The starting design is an 86-residue minibinder, modelled with three helices lying against the mostly helical surface of its target, a STAS domain-containing protein. All structures and binding effects here are computed predictions, not experimental measurements.

Target sequence: MSLIFKGNVAHLVDQVTVEDAETLLEWLTQQPVGKVNLKKLEHLHAANLQVLMATCPKVTAWPANPDTRAWLDAALQQS

Starting design: SKKYRRYVTRVLKLAFTHPKADKKKVDKIMFELNEELQKKLKKLLKKGGSKKEFKKVEMDNFNKFAKKLEKVLRENGVDYKEEDDN

The binder's first helix covers the target's A21, E22, L25, Q50, V51 and A54. Its second runs from target V18 past H45 and A46 to D67 and W71. Its third meets target Q50, M53 and the stretch from W71 to A75.

## Trial 1: position 12

Problem: What happens when the binder's first helix takes L12Y?

Solution: L12Y is predicted to diminish binding sharply. The leucine rests against target Q50 and V51, whereas tyrosine touches Q50 and A54. Binder V8 loses target A54, and binder F62 loses its backbone hydrogen bond to target Q50. The ring is probably too bulky here and displaces its neighbours.

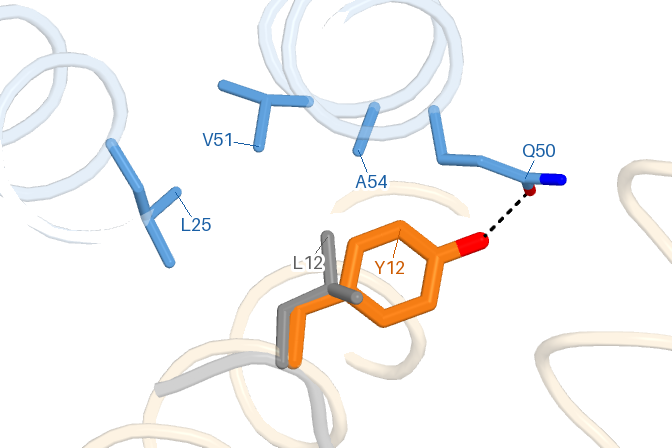
L12Y beside target L25, Q50, V51 and A54, with the old side chain gray, the new one orange and target residues blue. Each close-up shows one of several predicted models, with close polar atoms joined by dashes; the text counts only contacts that most of the models share.

## Trial 2: positions 5 and 55

Problem: How does the binder fare with R5L+K55I?

Solution: The pair is predicted to be very damaging. Originally, R5 lies against target A54 and C56, and K55 grazes target A74 and Q77. The variant cannot be placed reliably, so its contacts offer no explanation. Both edits trade charge for a hydrophobic group, and neither can be singled out.

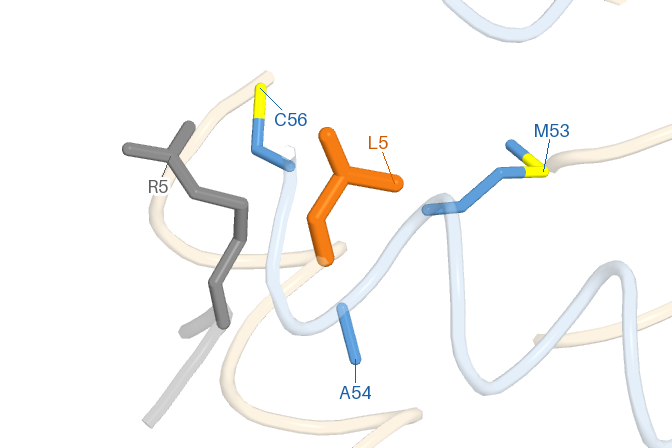
R5L near target M53, A54 and C56, with the variant laid onto the earlier design's pose.

## Trial 3: positions 30 and 58

Problem: What does M30Q+E58F do in the binder's second and third helices?

Solution: It is predicted to diminish binding. Glutamine keeps the methionine's contact with target V18. Phenylalanine touches target L49, M53 and A74 as well as the glutamate's partners W71 and A75, but gives up a hydrogen bond to the A75 backbone. Crowding at 58 or polarity at 30 could be responsible.

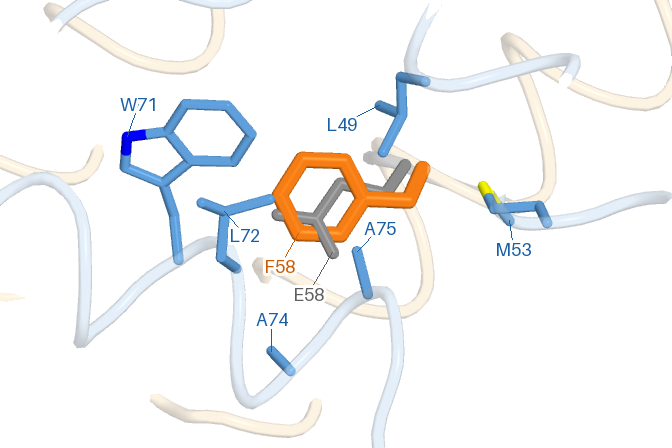
E58F among target L49, M53, W71, L72, A74 and A75.

## Trial 4: positions 5 and 12

Problem: What follows from the two valines of R5V+L12V?

Solution: A large loss of binding is predicted. Binder R5 and L12 had covered target Q50, V51, A54 and C56, and the variant's placement is too uncertain to show what remains. Valine is shorter and less favourable in helices, which might matter at either position.

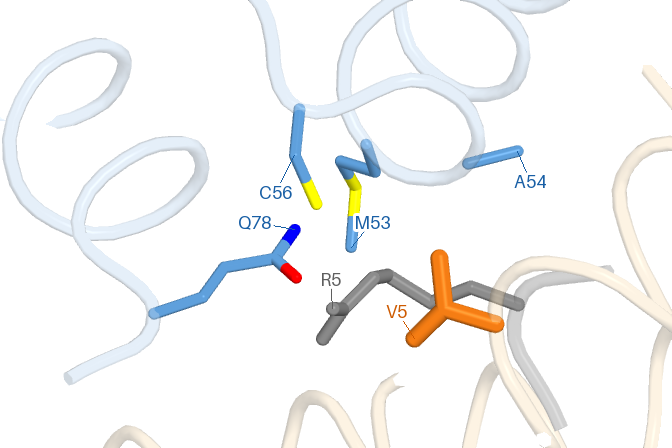
R5V near target M53, A54, C56 and Q78.

## Trial 5: position 58

Problem: How does E58A alone affect the binder?

Solution: E58A is predicted to boost binding and joins the best design so far. Alanine touches target M53 and A75, giving up the glutamate's W71 contact and hydrogen bond. Meanwhile, binder L37, F54 and K55 gain contacts with target L49, A70 and A74, respectively. Removing a long, charged side chain from this hydrophobic patch probably lets the surfaces settle closer.

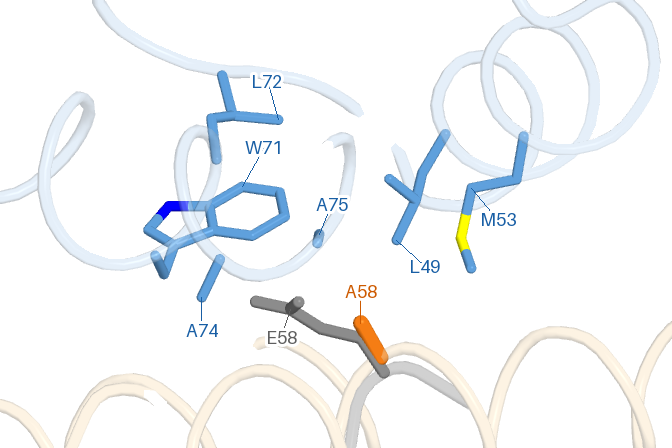
E58A among target L49, M53, W71, L72, A74 and A75.

## Trial 6: position 34

Problem: What is the effect of adding a charge with N34D?

Solution: N34D is predicted to be tolerated, without a gain, and is not kept. Like asparagine, aspartate sits against target H45 and A46 and hydrogen-bonds to the A46 backbone. Their shared shape and acceptor oxygen seem to matter more than charge.

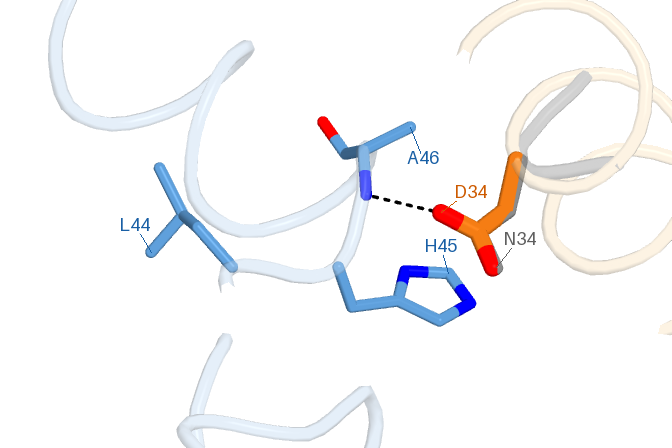
N34D next to target L44, H45 and A46.

## Trial 7: position 65

Problem: How does the binder's third helix respond to F65T?

Solution: Predicted binding hardly changes, and F65 stays. The ring covers target A46, A47 and Q50, while threonine touches only Q50 and hydrogen-bonds to it. Binder M30 also shifts from target V18 to A47. The new interactions may offset the lost packing.

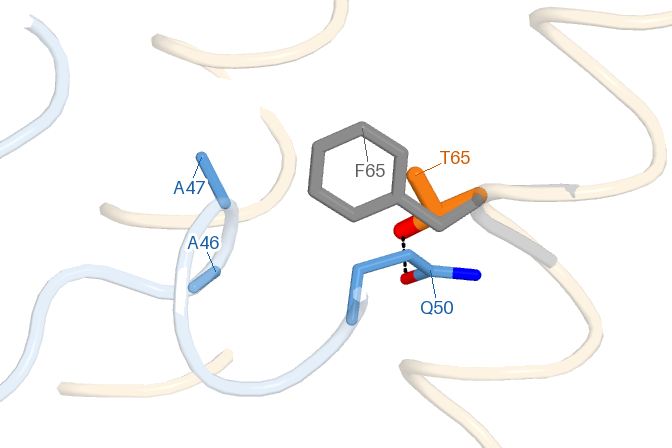
F65T facing target A46, A47 and Q50.

## Trial 8: positions 5 and 41

Problem: What comes of R5Q+L41E?

Solution: These edits are predicted to be damaging. Glutamine keeps the arginine's contact with target A54 and also touches C56. Glutamate stays against target W71, as leucine did, and adds a hydrogen bond to it. However, binder L37 and F54 lose target L49 and A70. A charge beside the tryptophan may be costly, though L41E is not tested alone.

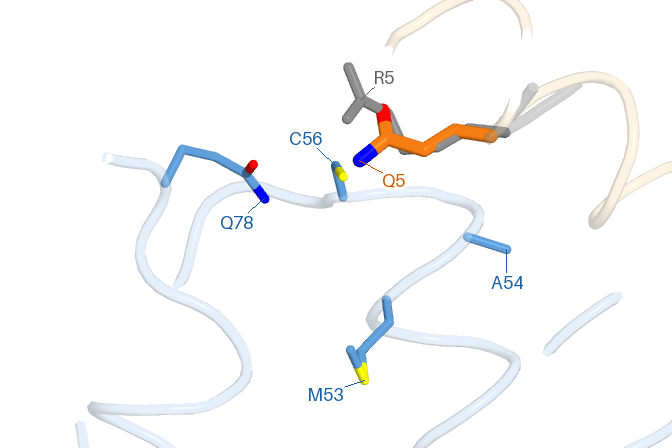
R5Q near target M53, A54, C56 and Q78.

## Trial 9: positions 27 and 31

Problem: What does D27L+F31N change along the binder's second helix?

Solution: The pair is predicted to be advantageous, and both edits join E58A in the best design so far. Neither original residue has a lasting contact with the target. Now L27 lies against target V18, and N31 hydrogen-bonds to target H45. Each suits its partner chemically, but this trial cannot divide the credit.

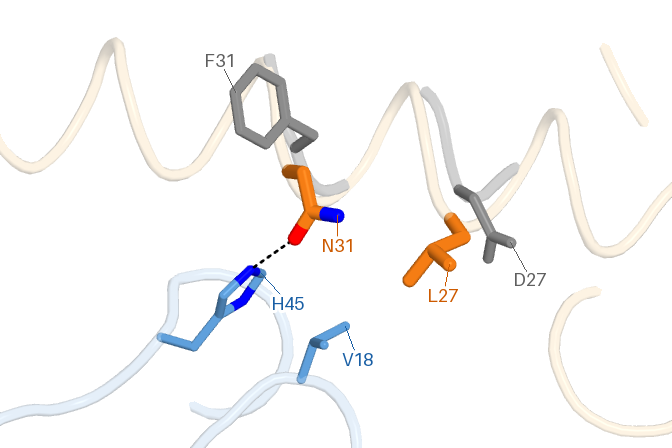
D27L and F31N with target V18 and H45.

## Trial 10: positions 54 and 62

Problem: What happens when F54L+F62R replaces two of the binder's rings?

Solution: It is predicted to diminish binding greatly. Leucine touches target A74 instead of A70 and W71. Arginine retains target M53 but loses Q50, A54 and the backbone hydrogen bond to Q50. Lost aromatic packing is a plausible cause, at either site or both.

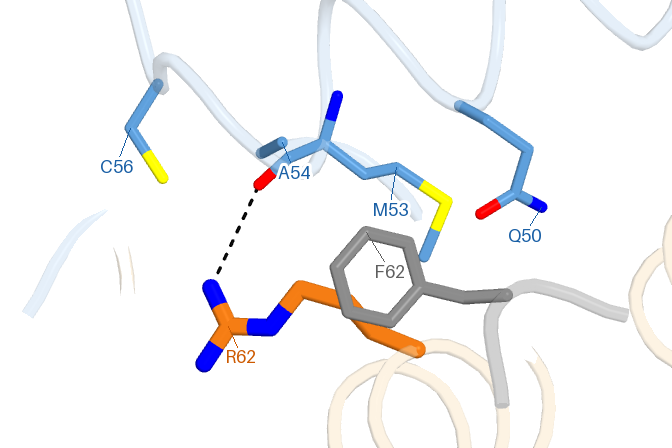
F62R beside target Q50, M53, A54 and C56.

## Trial 11: position 3

Problem: Does K3R, near the binder's N-terminus, matter?

Solution: K3R is predicted to be neutral and is not adopted. Neither side chain engages the target consistently, and the positive charge is preserved.

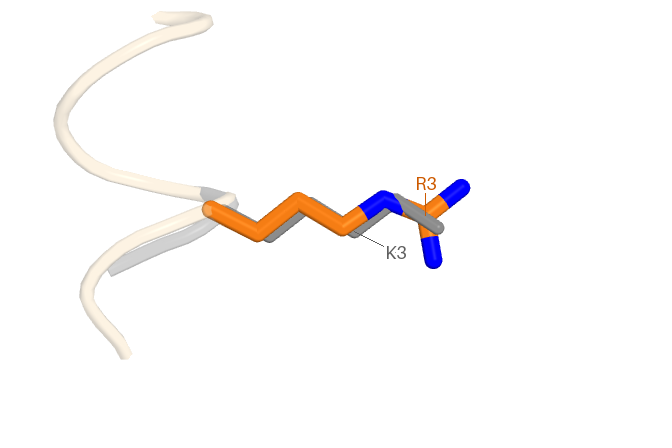
K3R, with no target residue close enough to be drawn.

## Trial 12: positions 55 and 71

Problem: How does the binder fare with K55N+K71A?

Solution: The pair is predicted to be tolerated, leaving the best design so far unchanged. Asparagine keeps the lysine's contact with target A74 and hydrogen-bonds to its backbone instead of that of Q77, perhaps an even trade. Binder position 71 makes no regular contact either way.

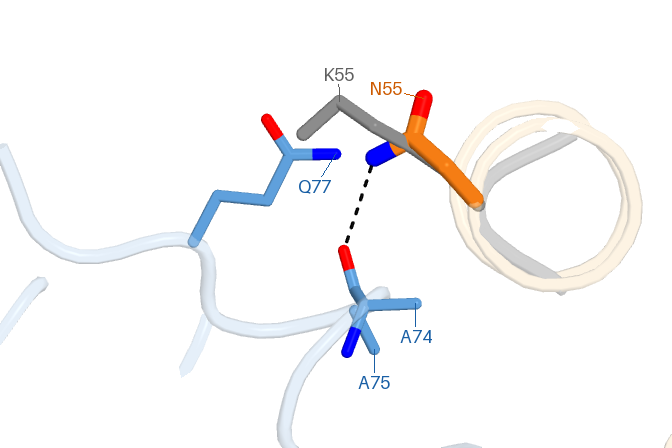
K55N near target A74, A75 and Q77.

## Trial 13: position 27

Problem: What does L27Q do to the recently added leucine?

Solution: Little change in binding is predicted, and L27 stays. Glutamine only brushes target V18 and E19, where leucine sat against V18. That hydrophobic contact therefore seems dispensable, hinting that F31N contributes more to the gain in trial 9.

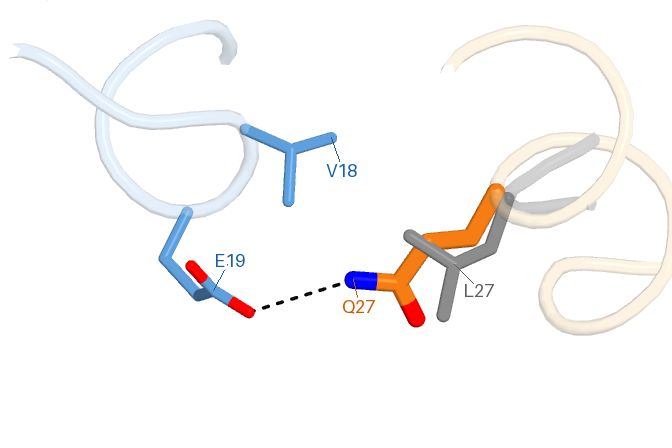
L27Q beside target V18 and E19.

## Trial 14: positions 30 and 34

Problem: What is the effect of M30L+N34D?

Solution: Together they are predicted to diminish binding. Leucine still touches target V18, and aspartate keeps the asparagine's interactions with target H45 and A46. Binder M59 loses target M53, but the contacts explain little. Since N34D alone was neutral in an earlier design, suspicion falls on M30L.

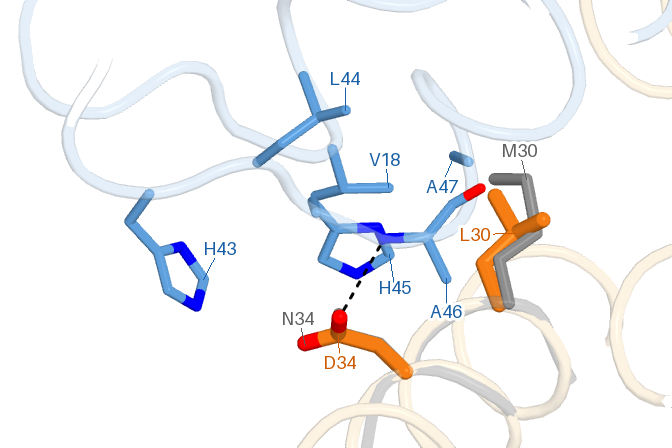
M30L and N34D with target V18, H43, L44, H45, A46 and A47.

## Trial 15: position 5

Problem: How does the binder respond to the charge reversal R5E?

Solution: R5E is predicted to leave binding about the same and is not carried forward. Glutamate lies against target A54 and C56 just as arginine does, so positive charge appears unnecessary. The earlier losses involving position 5 may come from the accompanying edits or the particular replacements.

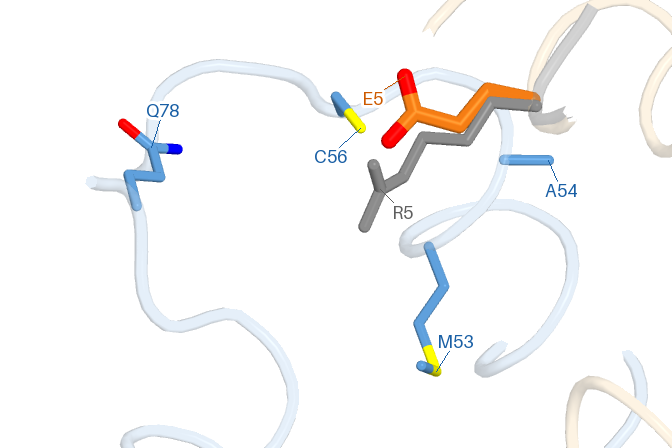
R5E near target M53, A54, C56 and Q78.

## Trial 16: position 54

Problem: What follows from F54R in the binder's third helix?

Solution: The edit is predicted to be damaging. Arginine exchanges the ring's packing against target A70 and W71 for a hydrogen bond to the A70 backbone and a salt bridge with target D73. Binder K51 loses its own bridge to D73, and binder L37 and L45 lose target L49 and D67. Apparently, moving a salt bridge does not repay the lost packing.

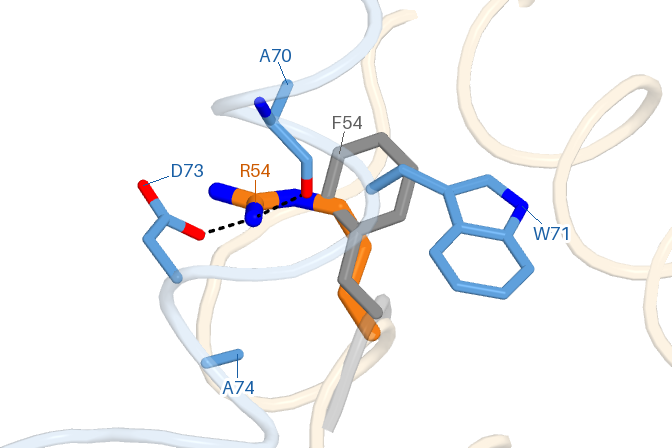
F54R among target A70, W71, D73 and A74.

## Trial 17: position 66

Problem: What does the longer side chain of A66K do?

Solution: A steep drop in binding is predicted. Alanine just reaches target Q50, while lysine finds no consistent partner. Contacts shift elsewhere, with binder L37, F54 and A58 losing target L49, A70 and A75. Lysine may not fit the original arrangement, although the evidence is indirect.

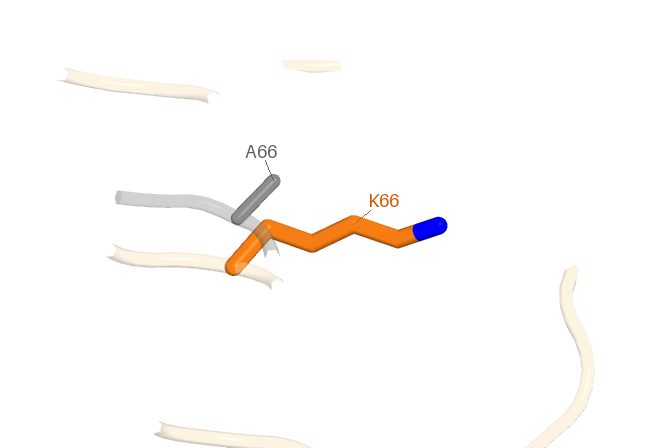
A66K, with the old binder laid onto the new pose and no target residue close enough to be drawn.

## Trial 18: positions 51 and 58

Problem: How does K51Q+A58H affect the binder?

Solution: The combination is predicted to diminish binding. Glutamine reduces the salt bridge with target D73 to a hydrogen bond. Histidine adds target W71 and A74 to the alanine's contacts and hydrogen-bonds to the W71 backbone, yet binder L37, F54 and M59 lose target L49, A70 and M53. Crowding would fit the other results at 58, but the lost bridge may also contribute.

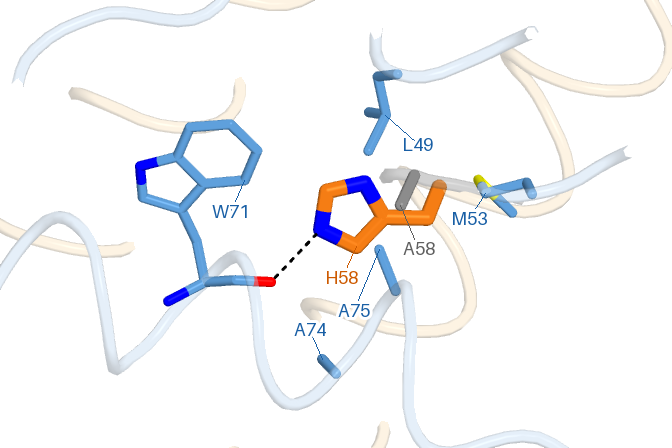
A58H among target L49, M53, W71, A74 and A75.

## The resulting design

The best design overall carries D27L+F31N+E58A. It is predicted to bind better than the start, and its interface is modelled with confidence.

Final design: SKKYRRYVTRVLKLAFTHPKADKKKVLKIMNELNEELQKKLKKLLKKGGSKKEFKKVAMDNFNKFAKKLEKVLRENGVDYKEEDDN

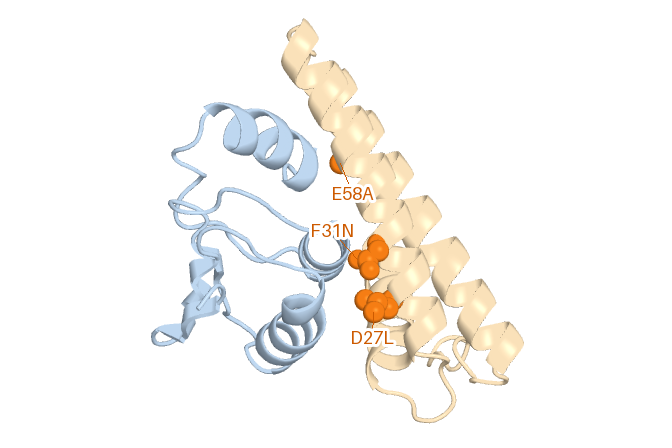
The whole final complex, with the target pale blue, the binder pale orange and side chains that differ from the start as orange spheres.

## What this target wants

The predictions favor hydrophobic coverage of the target's Q50 to A54 stretch and its W71 patch. That means leucine at binder position 12 and phenylalanine at 54, and probably F62 and L41, which were changed only in pairs. Binder positions 58 and 66 do best with alanine.

Around target H45 and A46, the predictions favor compact hydrogen-bonding residues, with asparagine at binder position 31 and asparagine or aspartate at 34. Binder M30, against target V18, and K51, paired with target D73, seem worth keeping. Binder positions 3, 5, 27, 55, 65 and 71 each accept at least one alternative.

The changes to avoid are added bulk at binder positions 12, 58 and 66 and charges in place of hydrophobic packing. Extra contacts at one residue can come with weaker predicted binding when its neighbours lose theirs.